# Mutating a minibinder against a bacterial NUDIX protein

The target was a bacterial NUDIX domain-containing protein.

Target sequence: MSRRDKNKNSPEVVVILPYRGNRVLMQLRDFKSDIVFPGQWGFFGGSIENGEKPKEAAWRELFEEISYKPDTLHKLDTAIIPEIDKIILHSFFCPLTTSVEELVLNEGLDFGLFTLEEIMTKKLFSQKMGRFFPVVPVDHIVITIKKLFNHLKENE

Starting binder: MSLKELFEEYFKKNPKKAKLFHEFYPNFDEVMDLIEEQNGKKDSDEVFEKFLKFFDKFYKEFYKENQ

Predicted complex (target, then binder):
């Protein structure tokens, strides 16, 4: 650890919400010590790499994590998340147009489709692991899902 | 000291956190095995400190919402 004042820029992160009907595809994060919120359900995503635009990062992360290439990928919003080191979070969404069985689990312990009601219980059942794991305890999870479904309702 | 022993000693001294951990991670041995498996041969004290830092954030957020 070093004292550095050049770390003044907030880290930039993308997340992606693939949806089907009233459900969002969530990722169960693994227990690697170098990730945040290990063993918890959250959105697909990761850090933006050098020279990468947020949308490019979203395409890359989604493919890396589950080998999914949607036809369209849409920006939902950008927010600063104080609870997670004031990261700048770019949120994207896309229809999930392929079967869940065709997706590949390249990263994480599991993935699954859940309703907002299920996510608001703060723990979700992992079919692959055979037990419940917590949802990342950040209000932005629920806020973002509500934004998504309000957006979809307005643009049906 | 093993990763499991580090967590056991910590939870012995922090029973409220132990209760919350068990509620969301009910199979302690399996969770410890997963953490060890996925962190390979890293130093147990280093792995423990990193996971404790994230679990402490989780405890604070969950306890705040359930007060």

All structures and mutation effects below came from computer prediction, and none was measured.

1. Following F54→Y, the binder was predicted to bind as strongly as the starting design, our initial reference. F54, in the binder's fourth helix, lay against the target's loop residues V36 and P38. Tyrosine kept those contacts and also reached F37. Its hydroxyl apparently offered little to this nonpolar patch, and F54 stayed.

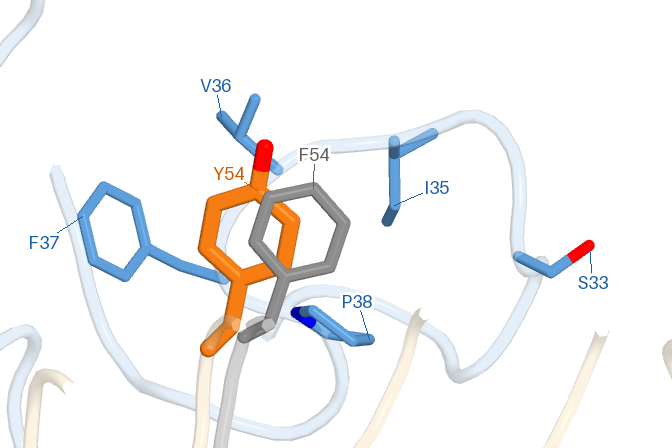
F54→Y beside target V36, F37 and P38, with the old side chain gray, the new one orange and target residues blue. Throughout, dashed lines are the polar contacts of just the one model drawn; a bond that most other predictions lack is treated as absent in the text.

2. With E23→R + F54→E, predicted affinity slipped. The mutant could not be placed reliably on the target, so its contacts were unknown. E23, in the second helix, had only grazed target K123. Arginine there might repel that lysine, while glutamate at 54 would bring charge to a greasy patch. Either could have been responsible, and neither was kept.

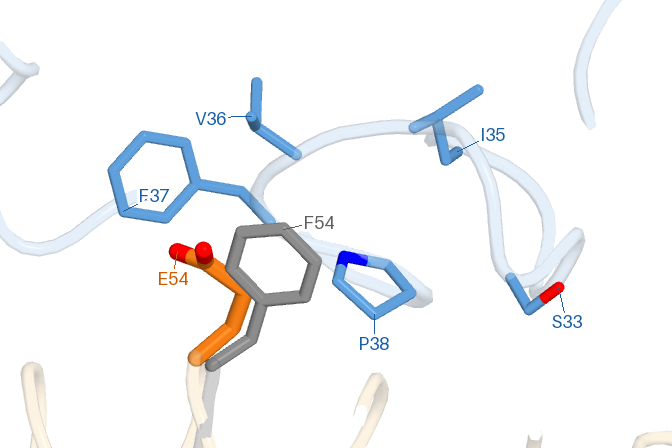
F54→E laid onto the reference pose, near target V36, F37 and P38.

3. F24→Q + I35→M versus the reference: the predicted advantage went to the mutant. In the second helix, F24 had rested on target K123 and P134, whereas glutamine hydrogen-bonded to target Q40. Methionine, in the third helix, covered target F31 as isoleucine had. Binder K57 also gained a salt bridge to target D85. The new polar contacts may have helped, though this comparison could not separate the mutations. The pair became the reference.

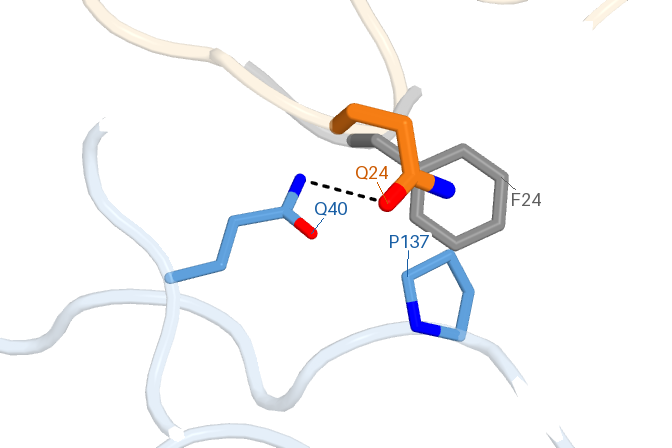
F24→Q near target Q40 and P137, with the old binder laid onto the new pose.

4. After F54→M, modelled binding was about as strong as before. Methionine held on to target V36 and P38 but lost the reference's contact with F37. Together with the tyrosine mutant, this suggested that the site accepted various large, mostly nonpolar side chains, with or without a ring. The reference was unchanged.

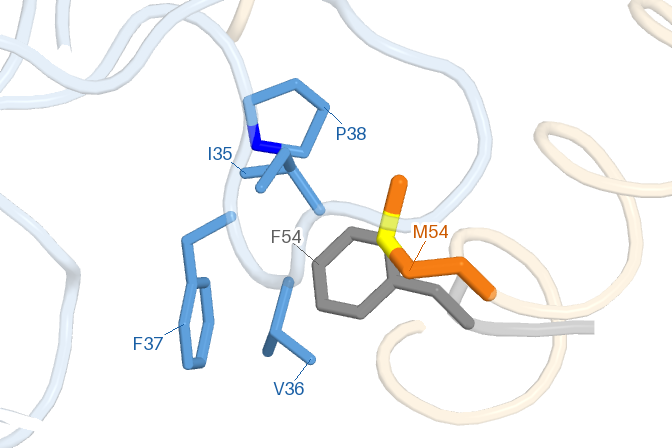
F54→M alongside target V36, F37 and P38.

5. When N39→M was made, computed affinity fell. N39, in the loop after the binder's third helix, had hydrogen-bonded to the backbone of target F31 and S33 and to the S33 side chain. No dependable pose emerged for the mutant, but methionine lacks the amide that made those bonds, a likely reason for the loss. N39 was retained.

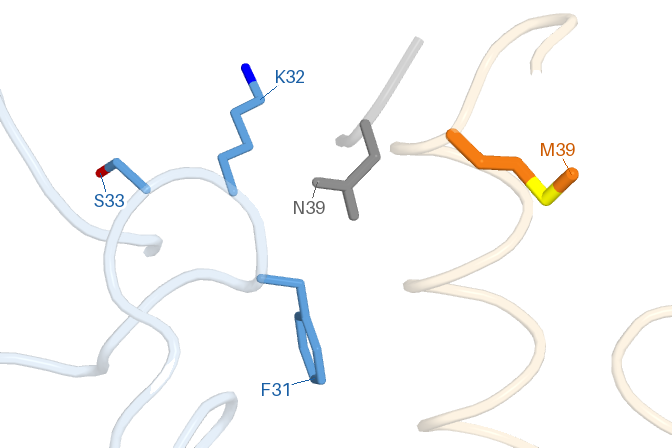
N39→M next to target F31, K32 and S33.

6. Set against the reference, V31→I + K57→I won by a wide predicted margin. In the third helix, the longer isoleucine kept valine's contact with target F31 and extended to R131. In the fourth, I57 traded lysine's salt bridge with target D85 for contact with F37. The pose shifted too, with binder Q24 leaving target Q40 for P134. Better nonpolar packing was a plausible cause, though neither mutation was tested alone. Both were carried forward.

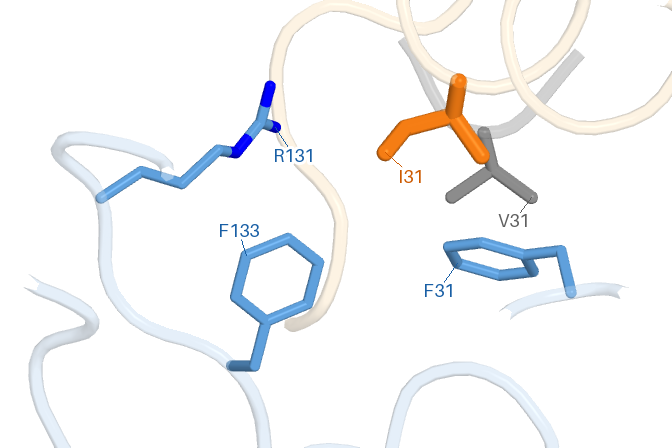
V31→I among target F31, R131 and F133.

7. Following F11→L + G40→P, the binder was expected to bind more weakly. Neither position consistently touched the target before or after, so direct contacts did not explain this. Leucine might have loosened packing around the first helix, or proline might have strained the loop beside binder N39. Both were dropped.

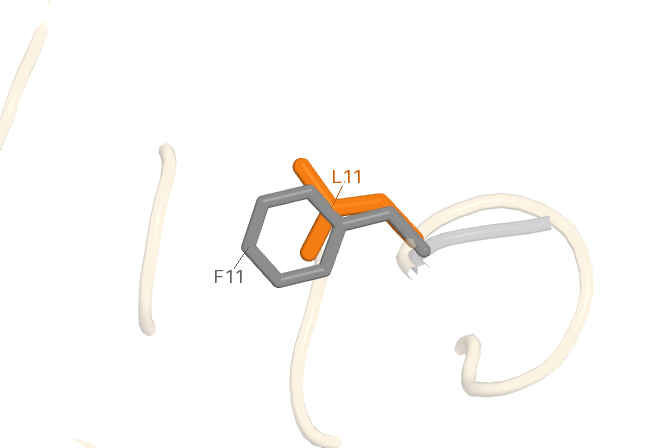
F11→L, with no target residue close enough to draw.

8. With K50→R + F51→Q, both in the fourth helix, predicted affinity dropped sharply. Arginine stayed against target S33 and added a hydrogen bond to it, although binder K42 lost its own. F51 had packed against target F31 and P38, which glutamine merely brushed. Losing that aromatic packing seemed the likelier cause, but the mutations were not separated. The reference stood.

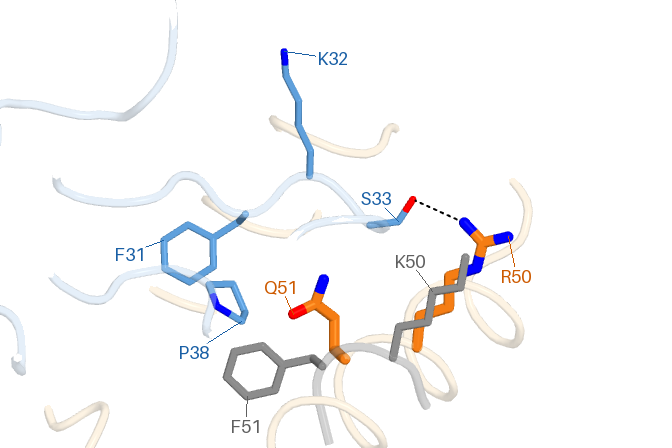
K50→R + F51→Q facing target F31, K32, S33 and P38.

9. E61→D versus the reference: the prediction strongly favored the reference. E61, late in the fourth helix, had leaned on target P137 and E83 despite sharing the latter's charge. Aspartate, one carbon shorter, made no lasting contact, and binder I57 and F58 lost their contacts with target F37 and Q40. Reach probably mattered, as might aspartate's poorer fit in helices. E61 stayed.

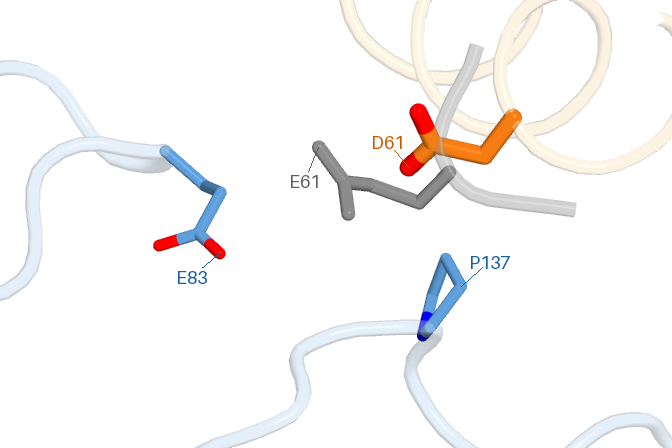
E61→D near target E83 and P137.

10. After E23→Q + Q38→A, modelled binding was much weaker. Q23 gained a hydrogen bond to target K123 through its backbone. Alanine at 38, in the third helix, touched target F31 and K32 but could not make glutamine's hydrogen bond to the F31 backbone. That missing bond was a reasonable suspect, though the change at 23 could have contributed. Neither was adopted.

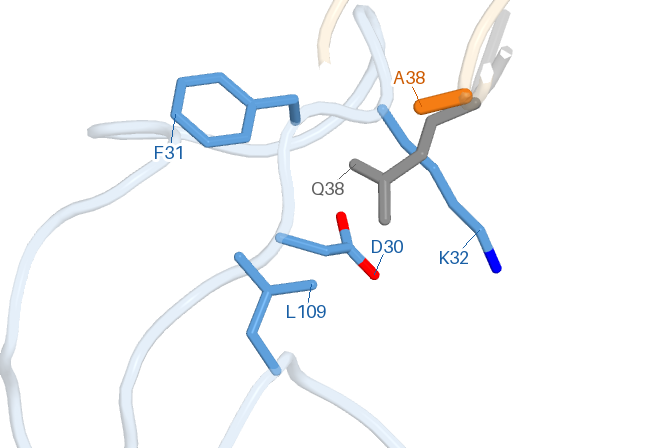
Q38→A beside target D30, F31, K32 and L109.

11. When M35→F was made, computed affinity declined. Phenylalanine kept the contact with target F31 and added P38, but the pose moved. Binder Y25 lost its packing on F31 and its hydrogen bond to the target G39 backbone. The rigid ring may have crowded a space that had accommodated isoleucine and methionine. M35 remained.

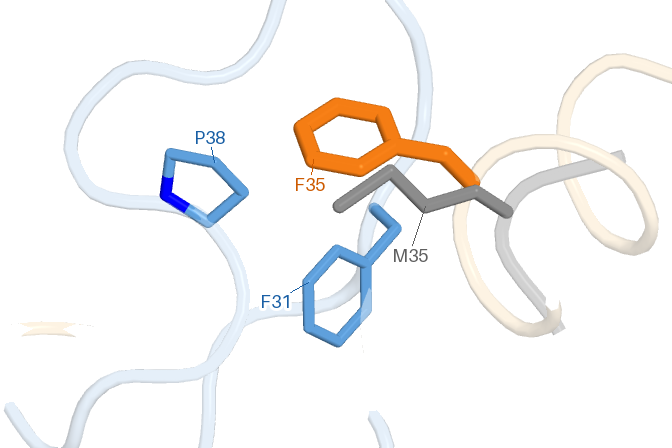
M35→F against target F31 and P38.

12. Comparing E65→D with the reference, the predicted advantage lay with the mutant. E65, in the binder's tail, had no regular partner, while aspartate sat near target D139, a pairing that should repel. Elsewhere, binder L34 picked up target L109. The contacts offered no clear explanation for the gain, but this mutant became the reference.

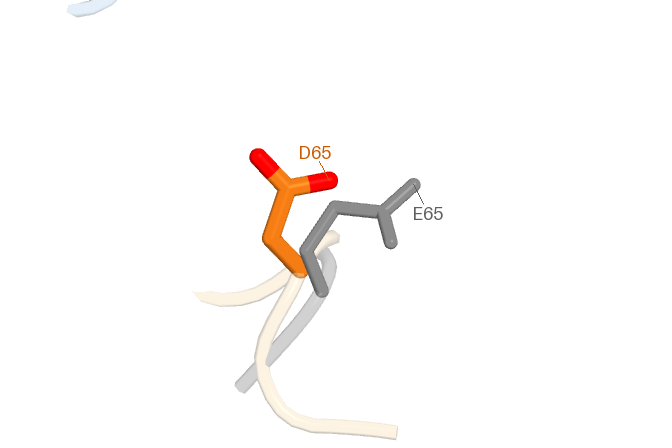
E65→D, with no target residue within drawing range.

13. Following E61→L, the binder was predicted to bind less strongly. Leucine still touched target E83 and P137 and removed the charge repulsion, yet binder K64 lost its salt bridge to target D139. With both aspartate and leucine faring worse, the position seemed to need glutamate's combination of length and polarity. E61 was kept.

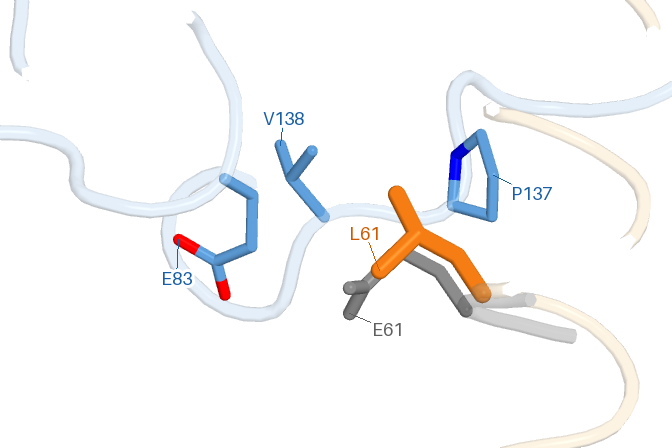
E61→L by target E83, P137 and V138.

14. With L34→K + E49→Q, expected affinity fell steeply. Position 49, in the fourth helix, had no persistent target contact in either form. Lysine at 34, in the third, touched target F31 and L109 just as leucine had. Putting a charge against those hydrophobic residues was probably costly, although an indirect effect of Q49 could not be excluded. Both were discarded.

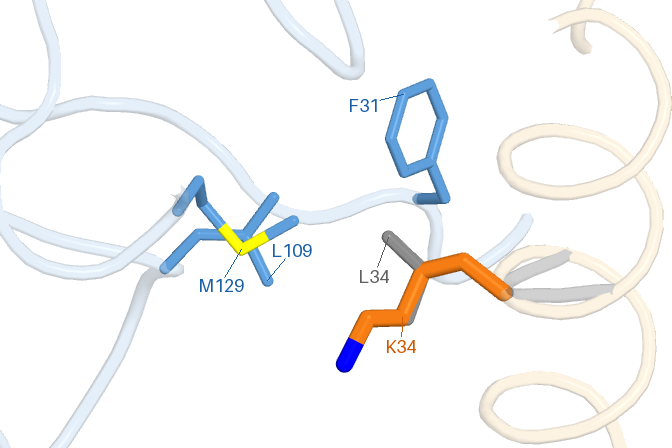
L34→K near target F31, L109 and M129.

15. Q24→F versus the reference: the reference came out far ahead in predicted binding. The restored phenylalanine touched target K123 and P134, as glutamine did, but contacts between binder L34 and target L109, and between binder F58 and target Q40, disappeared. The ring may have changed how the binder sat. This reversal isolated position 24 and supported keeping glutamine, at least in this background.

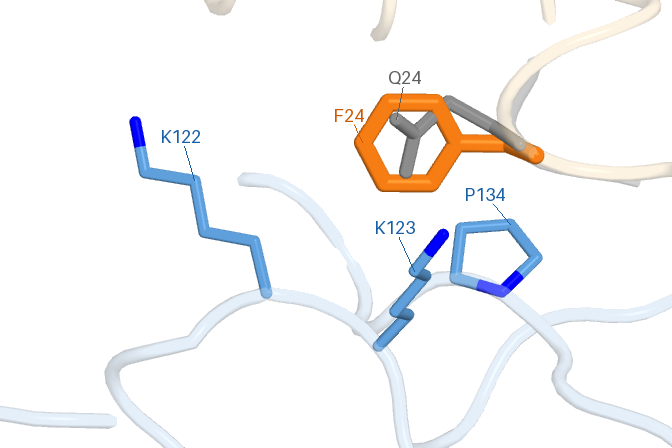
Q24→F beside target K122, K123 and P134.

16. After Y25→N + E30→L, modelled binding was far weaker, and no trustworthy pose was found. Y25, in the loop after the second helix, had packed against target F31, G39 and P134 and hydrogen-bonded to Q40 and the P38 backbone. E30, in the third helix, had formed a salt bridge with target R131. Asparagine is likely too small for the first role and leucine cannot fill the second, so either could have hurt. Neither was kept.

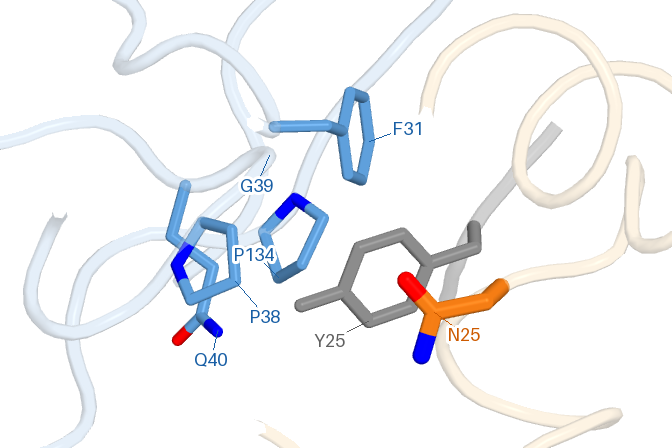
Y25→N among target F31, P38, G39, Q40 and P134.

The best design was mutant 12, carrying F24→Q + V31→I + I35→M + K57→I + E65→D. It had a confidently modelled interface and was predicted to bind far better than the starting design.

Final binder: MSLKELFEEYFKKNPKKAKLFHEQYPNFDEIMDLMEEQNGKKDSDEVFEKFLKFFDIFYKEFYKDNQ

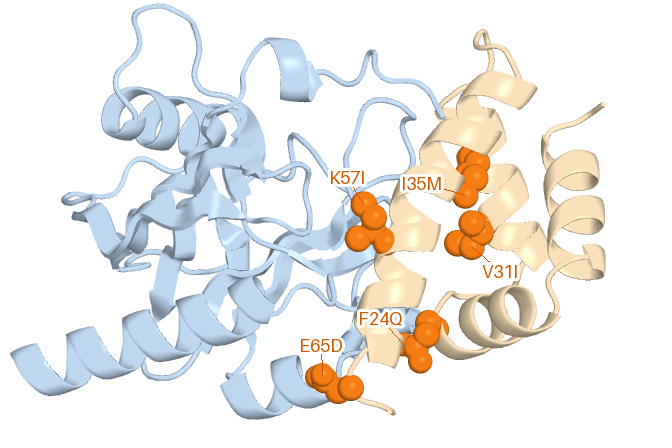
The final complex, with the target pale blue, the binder pale orange and side chains that differ from the start as orange spheres.

For this target, the predictions favored nonpolar cover over the loop from F31 to P38. Binder Y25, I31, L34, M35 and F51 surrounded target F31, while F54 and I57 covered the stretch from V36 to P38. Position 54 also accepted tyrosine or methionine, but 35 did better with methionine than phenylalanine. Mutants that put charged or polar residues at 34, 51 or 54 did worse, though each carried a second mutation.

Around that core, the predictions favored well-placed polar groups: amides at binder positions 38 and 39 for the target's loop backbone, Y25 for target Q40, and E30 opposite target R131. Of these, only N39 was tested alone. They also preferred glutamine to phenylalanine at 24, glutamate to aspartate or leucine at 61, and, for unclear reasons, aspartate at 65. The changes to avoid were those that removed loop hydrogen bonds, crowded target F31 or put charge against it; nearby like charges alone were a poor guide to what needed changing.